# Designing a two-helix binder against a sigma-70 region 2 domain

The chemical problem at this site is a mixed surface. Greasy leucine and valine side chains lie among arginines and lysines, so a binder has to bury oil without stranding positive charge. A purely hydrophobic face would leave the charges unanswered, while a purely acidic one would waste the grease.

The target is an RNA polymerase sigma-70 region 2 domain-containing protein from Sphingobacterium. Sigma factors help bacterial RNA polymerase find promoters. The binder is an 84-residue minibinder. Structures and binding changes alike were computed with a structure prediction model; nothing was measured in the lab.

Target sequence: MEGFYSETQAGAQDSVLIARIKKGDEEAFTIFYKRHFSKMYLAAVHLLKEEDMANDAVQELFMELWHRPERIDSTGNIKGYLYTVLRKALKKVLRLVLKKVSVKKLLPLH

Starting binder sequence: MSKKKKKKISEELIEVILEPVRERFEEILKEEKDPKLAEEKGKKVIEAVNKYMASAYGYPSPKLLEKLNELRDEYEKAVKKKFQ

A model of the two together, with the target as the first chain:
């Protein structure tokens, strides 16, 4: 019910939210997550056809932010930082897929 | 969004795809001792990438296809050279 002006009320600058996240503030993380999730997810889906893998990559991104908040670059372009972390997660997902490539499905076992 | 920003995003996505492909080809060349398997795995890598290159908006960019073909050709030459 409060999505429109709740965003204005909770529209603290990303730098303020990040400072609170670094102190373990779960409310700040929730605001930050909601603010950035859709754009990160759309970027992941735009590259990958598999929605589950895109969702996994974005979840991994935000888990990293919560568990390693000291690594968040709060002094610069936060959106650029988020895309850098997302690209690394996407590469990891694609690497796993490409390692599963096999020919035994069409060949006799021996 | 401007033409400039859309082009920059596309170039960044190209490398997200190409880098894992290049790394996988290098791994196969290092690990495989059977030239038949090296060739077949290379074909399967390309098939897998093509499956994920079908963008949500249709066709992948011509530049991505061109670079992927270049990597495939380089890999095929490297297989022939290693297993003469």
């Amino acid at each position: 019910m409060e999505g429109f002006y709740s965003e204005t009320q909770a529209g603290a600058q990303d730098s303020v939210l990040i400072a609170r996240i670094k102190k373990g503030d779960e409310e700040a993380f929730t605001i930050f997550y909601k603010r950035h999730f859709s754009k990160m997810y759309l970027a992941a889906v735009h590259l990958l056809k598999e929605e589950d893998m895109a969702n996994d990559a974005v979840q991994e991104l935000f888990m990293e932010l919560w568990h390693r908040p000291e690594r968040i670059d709060s002094t610069g372009n936060i959106k650029g930082y988020l895309y850098t972390v997302l690209r690394k997660a996407l590469k990891k997902v694609l690497r796993l897929v490409l390692k599963k490539v096999s020919v035994k499905k069409l060949l006799p076992l021996h | 969004m401007s033409k400039k920003k859309k082009k920059k995003i596309s170039e960044e996505l190209i490398e997200v795809i190409l880098e894992p492909v290049r790394e996988r080809f290098e791994e196969i060349l290092k690990e495989e001792k059977d030239p038949k398997l090296a060739e077949e795995k290379g074909k399967k890598v390309i098939e897998a990438v093509n499956k994920y290159m079908a963008s949500a908006y249709g066709y992948p960019s011509p530049k991505l296809l061109e670079k992927l073909n270049e990597l495939r050709d380089e890999y095929e030459k490297a297989v022939k050279k290693k297993f003469q």

In the starting model, helix 1 of the binder did most of the work. Leu13, Val16 and Ile17 covered target Leu47, and Pro20 sat against target Lys91, Leu94 and Arg95. Binder Glu19, Glu23 and Glu27 formed salt bridges with target Lys91, Arg95 and Lys99. Helix 2 added Lys41, Lys44 and Val45 near target Val101 and Val103, Val49 on Leu98, and Tyr52 by Glu50, Met53 and Val97. This was the first baseline.

## Round 1: P20I + E40A + K44Q

The P20I + E40A + K44Q variant was predicted to bind the target worse, so the baseline stood. In the baseline, helix 1 Pro20 lay on target Lys91, Leu94 and Arg95. On helix 2, Lys44 rested on Val101 and Glu40 only grazed Val103. The model could not place the variant reliably, so no new contacts can be read, and the three substitutions cannot be told apart.

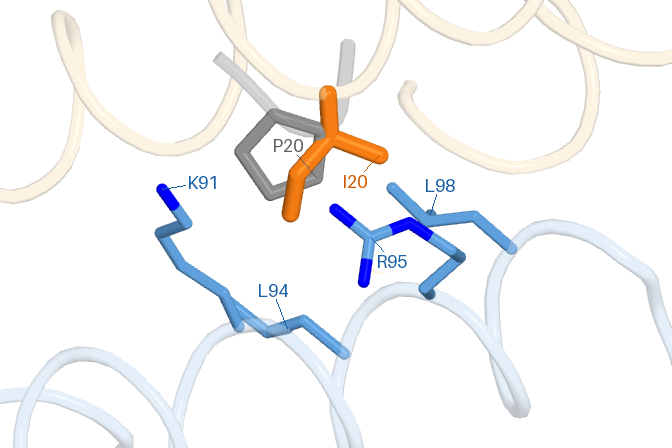
Close-up of P20I, with the old side chain gray, the new one orange and target residues Lys91, Leu94, Arg95 and Leu98 blue. Each close-up shows one of several predicted models, with close polar atoms joined by dashes; a bond that most other predictions lack is treated as absent in the text.

## Round 2: P20V + Y52Q

The P20V + Y52Q variant was likely to bind the target less avidly than the baseline, which was kept. Pro20 had its place on Lys91, Leu94 and Arg95; Tyr52, on helix 2, covered target Glu50, Met53 and Val97. Valine offered a different greasy shape and glutamine a polar chain in place of a ring. Without a dependable pose, the contacts do not show which substitution mattered.

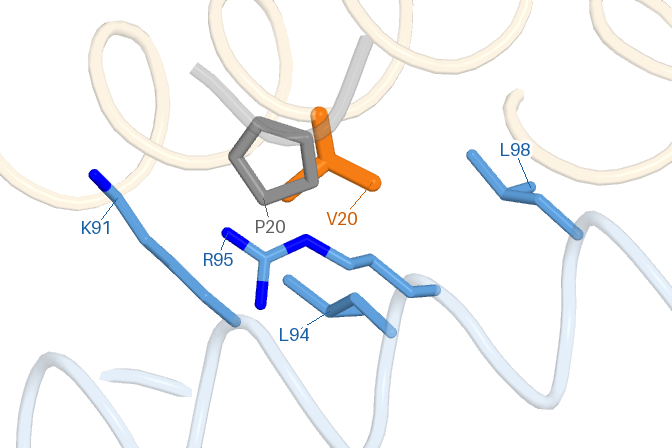
Close-up of P20V beside target residues Lys91, Leu94, Arg95 and Leu98.

## Round 3: L13P + E19V

Under the L13P + E19V variant, interaction with the target was predicted to be disfavoured, and the baseline did not change. Both positions are on helix 1. Leu13 had covered target Leu47, and Glu19 had held a salt bridge with target Lys91. The variant's placement was too uncertain to read, but valine has no charge to offer that lysine, which may be part of the cost.

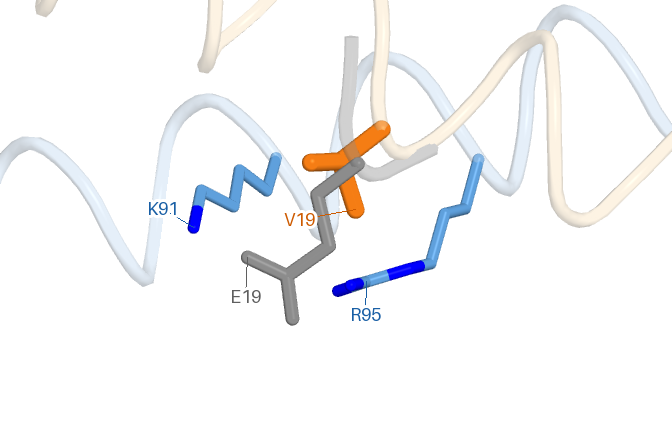
Close-up of E19V beside target residues Lys91 and Arg95.

## Round 4: I17M + Y57N

What I17M + Y57N was predicted to do to binding was weaken it, so neither substitution was carried forward. Helix 1 Ile17 had sat on target Leu47, while loop residue Tyr57 had no steady contact with the target. Methionine is also hydrophobic, so the chemistry at position 17 changed little. With no trustworthy pose for the variant, the contacts leave the result unexplained.

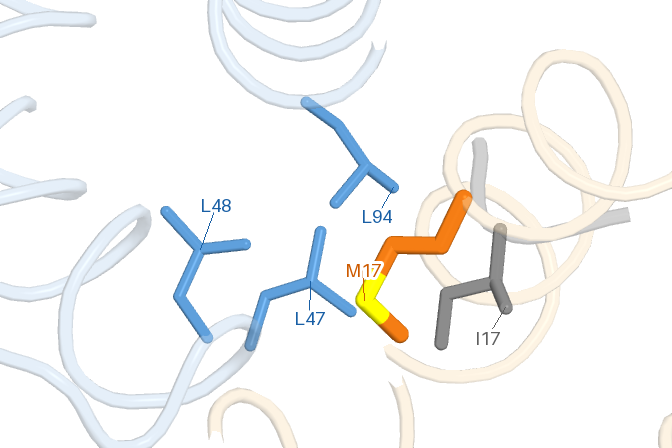
Close-up of I17M beside target residues Leu47, Leu48 and Leu94.

## Round 5: E40Q + A54K

With E40Q + A54K introduced, the binder was predicted to become a weaker one, and the baseline stayed. Both residues are on helix 2, and both had only light contact: Glu40 with target Val103, Ala54 with target Lys49. E40Q removed a negative charge and A54K added a positive one. The variant had no reliable pose, but a new lysine near Lys49 would plausibly be repelled.

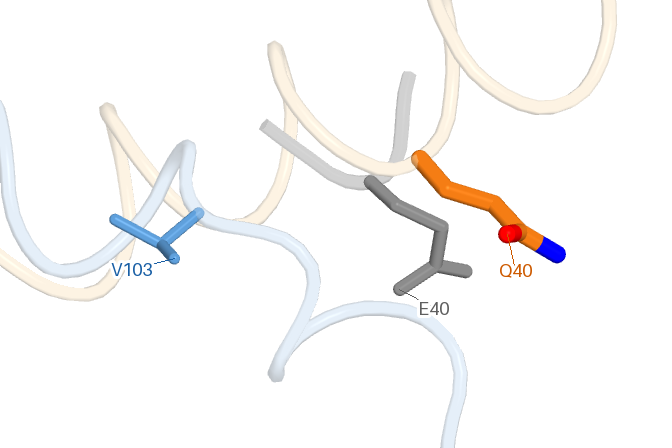
Close-up of E40Q beside target residue Val103.

## Round 6: L13D + K44M + Y57N

In terms of predicted binding, L13D + K44M + Y57N was a large improvement over the baseline, and all three substitutions were carried forward. On helix 1, Asp13 kept the contact with target Leu47 that Leu13 had made and added a salt bridge with target Arg87. On helix 2, residue 44 moved from Val101 to target Lys105 and Leu106. Residue 57 touched nothing steadily before or after. Ile17 lost Leu47, while Glu23 gained contact with Arg95 and Val45 with Leu98. The new acid–arginine pair is a likely contributor, though the three changes were not separated.

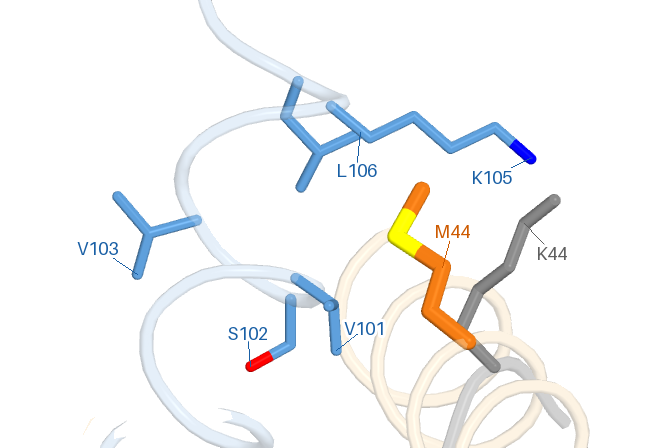
Close-up of K44M beside target residues Val101, Ser102, Val103, Lys105 and Leu106.

## Round 7: K6R + P20R

The K6R + P20R variant was predicted to bind the target far worse, and the baseline from round 6 held. Lys6, in the loop before helix 1, had no steady target contact, and arginine kept its positive charge. Pro20 again lay on target Lys91, Leu94 and Arg95. No dependable pose emerged, but an arginine there would probably meet repulsion from Lys91 and Arg95.

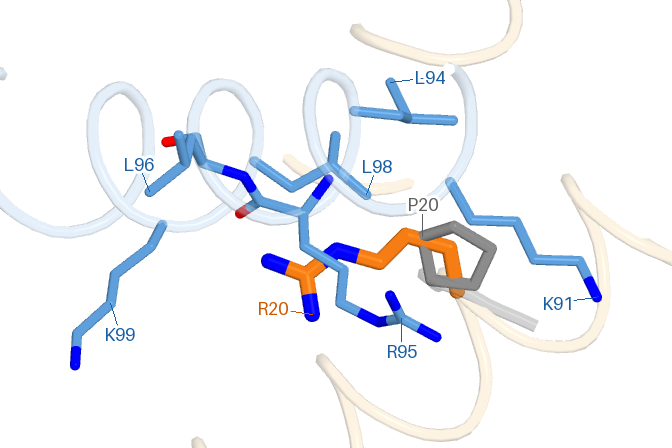
Close-up of P20R, laid onto the earlier design's pose, beside target residues Lys91, Leu94, Arg95, Leu96, Leu98 and Lys99.

## Round 8: K7D + I9Y

The K7D + I9Y variant was likely to bind the target more avidly than the baseline, and both substitutions were carried forward. Both residues lie in the loop leading into helix 1. Ile9 had made no steady contact; Tyr9 reached target His46 and Leu47, with a side-chain hydrogen bond to the backbone of His46. Residue 7 stayed clear of the target in both versions. Ile17 also gained target Leu94, while Val49 lost Leu98. Tyrosine's mix of ring and hydroxyl plausibly suited this spot, though K7D came with it.

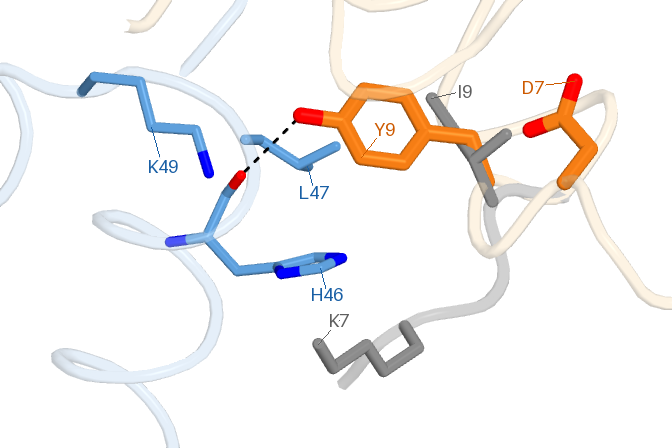
Close-up of I9Y and K7D beside target residues His46, Leu47 and Lys49.

## Round 9: K30E + K41L

Under the K30E + K41L variant, interaction with the target was predicted to be essentially unaffected, so the baseline was retained. Helix 1 residue 30 had no steady contact as lysine or as glutamate. On helix 2, Lys41 had rested on target Ser102; Leu41 kept that and added Val101. Arg24 gained a hydrogen bond to the backbone of Leu98 and Val49 regained Leu98, but Val16 lost Lys91. These small gains and losses may simply have offset each other.

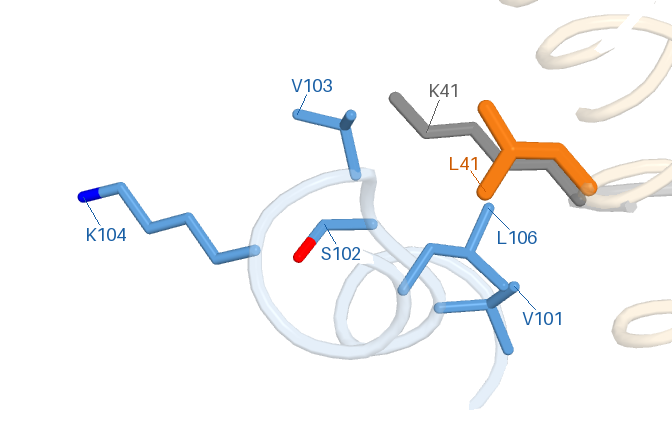
Close-up of K41L beside target residues Val101, Ser102, Val103, Lys104 and Leu106.

## Round 10: K8H + Y9W + P20Q

What K8H + Y9W + P20Q was predicted to do to binding was weaken it greatly, and the baseline remained in place. Loop residue Lys8 had brushed target His46. Tyr9 had covered His46 and Leu47 while hydrogen-bonding to the backbone of His46, and Pro20 had kept its place on Lys91, Leu94 and Arg95. Tryptophan preserved an aromatic ring but not the hydroxyl. The variant could not be placed with confidence, so the loss cannot be assigned to one position.

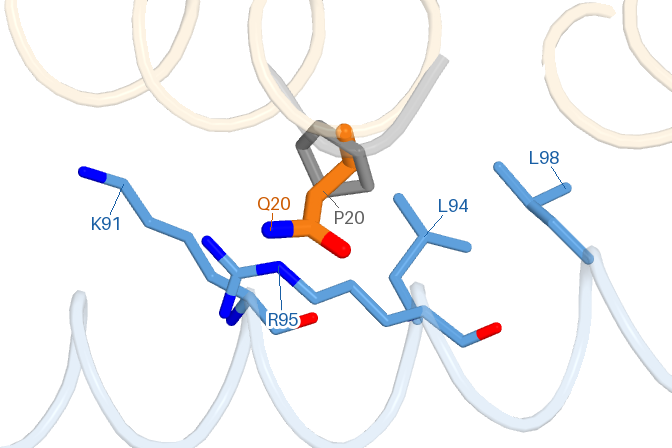
Close-up of P20Q, laid onto the earlier design's pose, beside target residues Lys91, Leu94, Arg95 and Leu98.

## Round 11: Y9N + M44L + Y52I

With Y9N + M44L + Y52I introduced, the binder was predicted to become a weaker one, and the baseline was unchanged. This time the contacts could be read. Asn9 gave up His46 and Leu47 for a faint touch on target Arg87. On helix 2, Leu44 left Ser102 for light contact with Val101 and Lys105, and Ile52 kept Met53 but lost Glu50, Val97 and a backbone hydrogen bond with Lys49. Val16 and Ala56 gained Leu48 and Lys49, though Val16 lost Lys91. The small asparagine probably could not replace tyrosine's reach, but the other changes may have contributed.

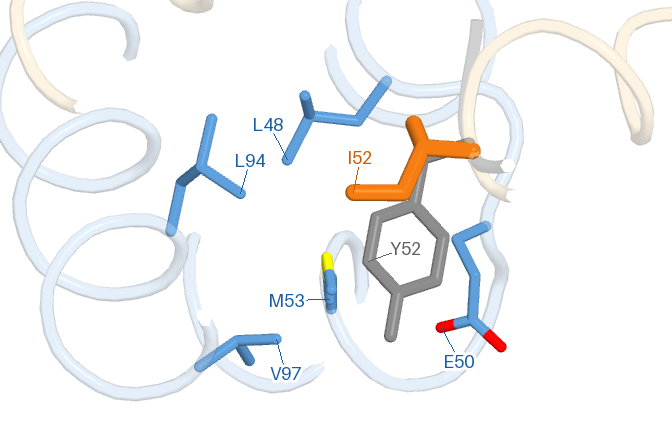
Close-up of Y52I beside target residues Leu48, Glu50, Met53, Leu94 and Val97.

## Round 12: K41L + M44Q

In terms of predicted binding, K41L + M44Q was neither a gain nor a loss relative to the baseline, which stayed. Both residues face target Ser102 from helix 2. Leu41 kept Ser102 and added Val101 and Leu106, whereas Gln44 gave up Ser102 for faint contact with Val101 and Leu106. Arg24 and Val49 gained contact with Leu98, Glu40 gained Leu106, and Ile17 lost Leu94. This edge of the site seems tolerant, perhaps because greasy and polar groups are both within reach.

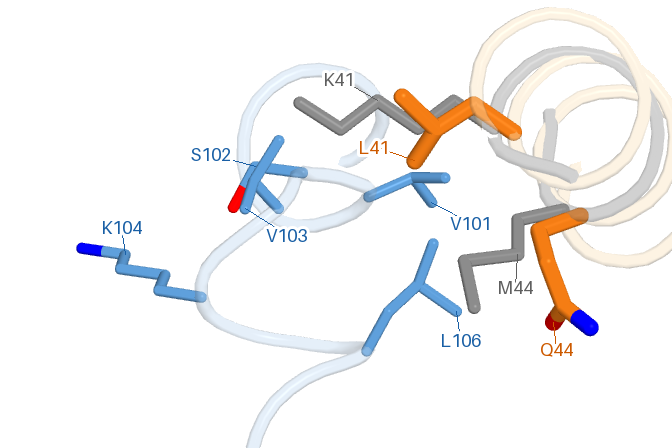
Close-up of K41L and M44Q beside target residues Val101, Ser102, Val103, Lys104 and Leu106.

## Round 13: L37E + Y52Q

The L37E + Y52Q variant was predicted to bind the target better, and both substitutions joined the baseline. Both are on helix 2. Leu37 had touched target Lys104, whereas Glu37 made no steady contact. Tyr52 had covered Glu50, Met53 and Val97; Gln52 kept the first two, gave up Val97 and a backbone hydrogen bond with Lys49, and gained Leu48, with a side-chain hydrogen bond to its backbone. Val21 also gained Leu98, and Met53 gained Lys49. The new polar contact at position 52 may have helped, but L37E was never tested apart from it.

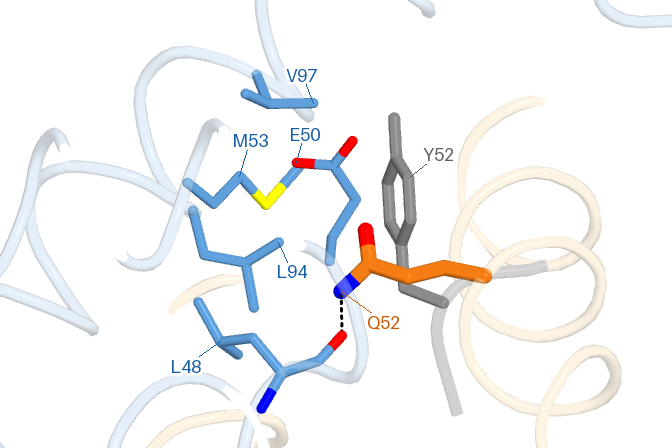
Close-up of Y52Q beside target residues Leu48, Glu50, Met53, Leu94 and Val97.

## Round 14: S10T + P20E + V49A

The S10T + P20E + V49A variant was likely to bind the target far less avidly than the baseline, which was kept. Loop residue Ser10 had only brushed target Arg87, and helix 2 Val49 only Leu98. Pro20 still covered Lys91, Leu94 and Arg95. On charge alone, a glutamate beside that lysine and arginine might look attractive. The variant had no reliable pose, so the contacts do not explain why the prediction went the other way.

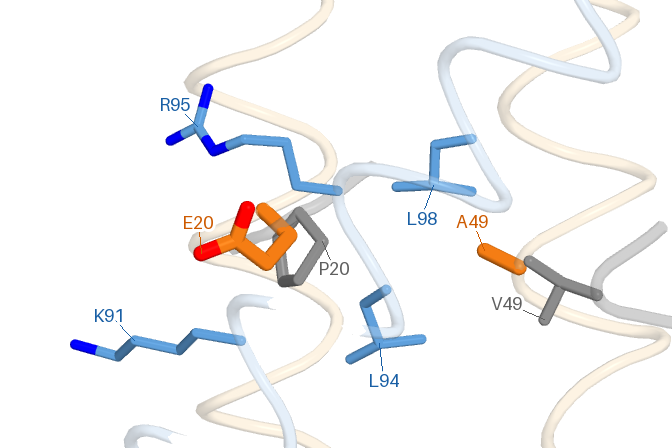
Close-up of P20E and V49A beside target residues Lys91, Leu94, Arg95 and Leu98.

## Round 15: E15F + E37I

Under the E15F + E37I variant, interaction with the target was predicted to be disfavoured, so the baseline stood. On helix 1, Phe15 made firmer contact with target Lys91 than Glu15 had. On helix 2, Ile37 gained only a light touch on Leu106. Meanwhile Tyr9 lost its hydrogen bond to the backbone of His46, Asp13 its salt bridge with Arg87, and Val16 its contact with Leu90. Lys8 moved against Lys49, placing two positive charges together, although its backbone now hydrogen-bonded to His46. The lost polar pairings probably outweighed the added grease.

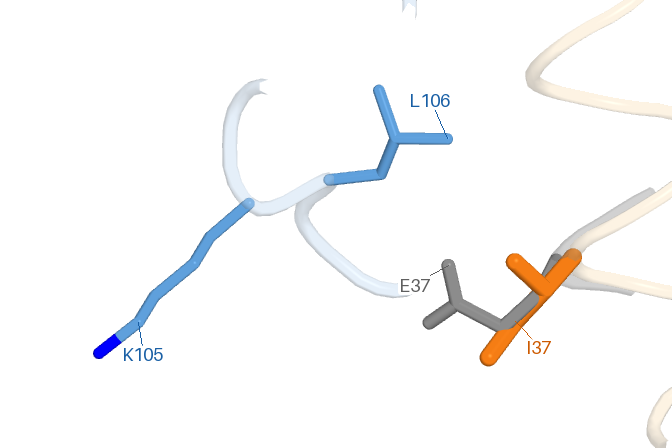
Close-up of E37I beside target residues Lys105 and Leu106.

## Round 16: Y9L + D13E

What Y9L + D13E was predicted to do to binding was weaken it greatly, and neither substitution was kept. Tyr9 had touched Leu47 and hydrogen-bonded to the backbone of His46 and Leu47; Leu9 kept only the greasy contact. On helix 1, Glu13 still lay on Leu47 but lost Asp13's salt bridge with Arg87, despite having the same charge. Glu19 also lost its salt bridge with Arg95, and Met53 lost Lys49, while Ile17 gained Leu47 and Val49 gained Leu98. Fewer polar partners are the likeliest reason.

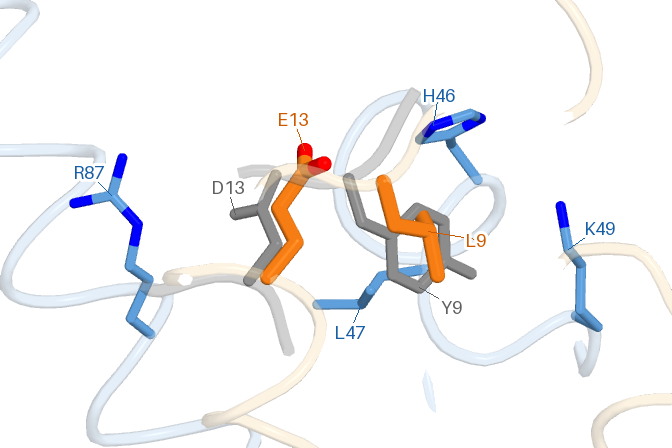
Close-up of Y9L and D13E beside target residues His46, Leu47, Lys49 and Arg87.

## Round 17: E12F + I17L + E23R

With E12F + I17L + E23R introduced, the binder was predicted to become a much weaker one, and the baseline held. All three positions are on helix 1. Glu12 had formed a salt bridge with target Arg87, which Phe12 merely grazed. Leu17 exchanged Leu94 for Leu47. Glu23 had paired with Arg95; Arg23 still touched it, but with matching charge. Glu19 lost its own salt bridge with Arg95, while Tyr9 gained Lys49. Replacing acids that faced arginines probably accounts for much of the loss.

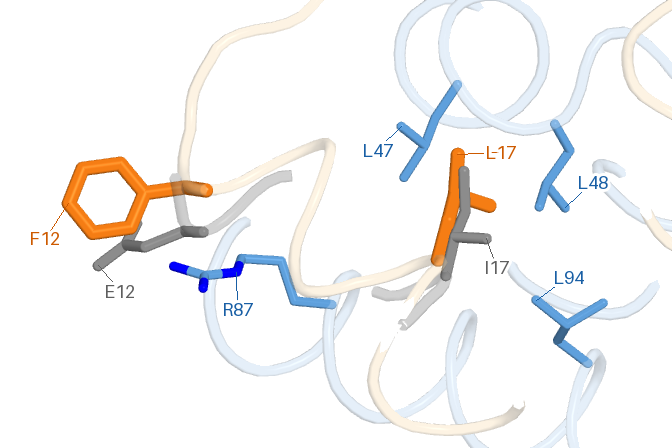
Close-up of I17L and E12F beside target residues Leu47, Leu48, Arg87 and Leu94.

## Round 18: Y9L + P20V

In terms of predicted binding, Y9L + P20V was a large step backward from the baseline, which did not change. Leu9 grazed Leu47 and lost both of tyrosine's hydrogen bonds to the target backbone. Val20 kept all of proline's contacts with Lys91, Leu94 and Arg95. Elsewhere on helix 1, Glu12 lost its salt bridge with Arg87, and Glu19 lost its contact with Lys91 and its salt bridge with Arg95. Arg24 gained a hydrogen bond to the backbone of Leu98, and Lys41 and Val45 gained Val101. The weakened polar network is a plausible cause.

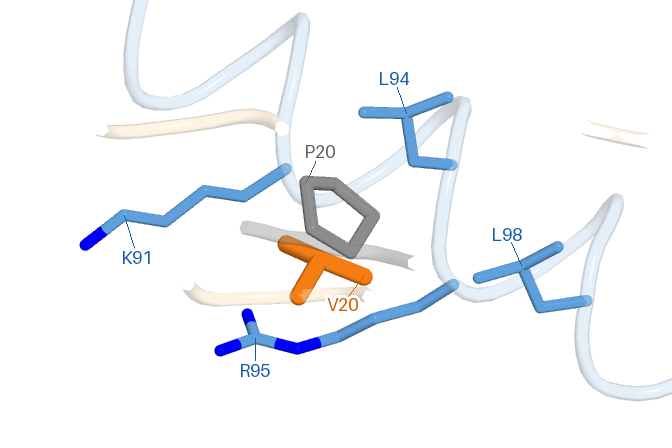
Close-up of P20V on the later baseline, beside target residues Lys91, Leu94, Arg95 and Leu98.

## Round 19: P20I + A56P

The P20I + A56P variant was predicted to bind the target far worse, leaving the round 13 baseline in place. Ile20 kept proline's contacts with Lys91, Leu94 and Arg95, and helix 2 residue 56 had no steady contact in either form. The visible losses were elsewhere: Tyr9's hydrogen bond to the backbone of His46, and Glu19's contact with Lys91 and salt bridge with Arg95. Val49 gained Leu98. Contacts at the two edited positions do not explain so large a drop.

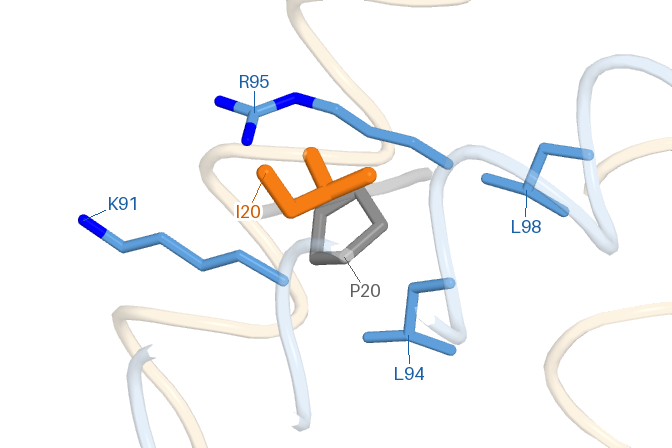
Close-up of P20I on the later baseline, beside target residues Lys91, Leu94, Arg95 and Leu98.

## The design that came through

The best design overall was the one from round 13, predicted to bind far better than the start. It carries K7D, I9Y, L13D, L37E, K44M, Y52Q and Y57N.

Final binder sequence: MSKKKKDKYSEEDIEVILEPVRERFEEILKEEKDPKEAEEKGKMVIEAVNKQMASANGYPSPKLLEKLNELRDEYEKAVKKKFQ

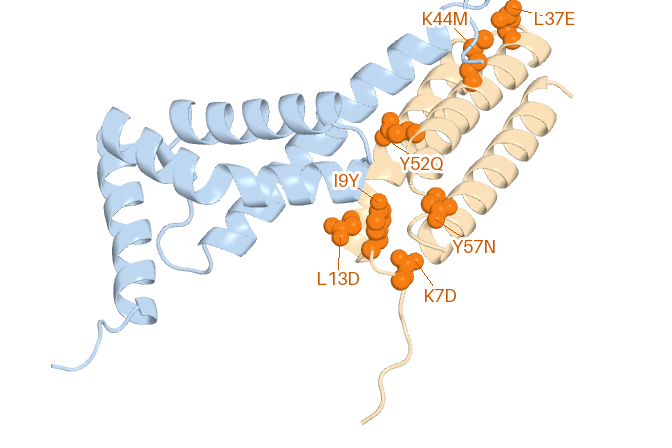
The whole final complex, with the target pale blue, the binder pale orange and the side chains that differ from the start shown as orange spheres.

## What this target wants from a binder

The predictions favor a helix 1 that carries both acid and grease. Glu12 and Asp13 answer target Arg87, and Glu19 and Glu23 answer Lys91 and Arg95. Every variant that replaced one of these acids in the designs containing them was predicted to be worse, including D13E, though always alongside other changes. Between the acids, Val16, Ile17 and Val21 cover Leu47, Leu90, Leu94 and Leu98. At position 17, methionine and leucine both appeared only in weaker variants.

Position 20 is best left as proline. Isoleucine, valine, arginine, glutamine and glutamate all came with predicted losses, even when the contacts survived. Each had company, so the evidence is consistent rather than conclusive, and the reason remains open.

Position 9 favors tyrosine, which combines contact with Leu47 and hydrogen bonds to the target backbone. Leucine, asparagine and tryptophan all appeared in weaker variants, again with partners.

Helix 2 seems more forgiving. Position 41 accepted lysine or leucine, and position 44 accepted methionine or, alongside K41L, glutamine, with little predicted change. Gln52 is favored for reaching Leu48, Glu50 and Met53, but Y52Q also featured in a losing pair with P20V, so its benefit depends on context or on L37E.

Above all, the predictions advise against placing new positive charge near Lys49, Lys91 or Arg95, and against trading a paired acid for extra grease.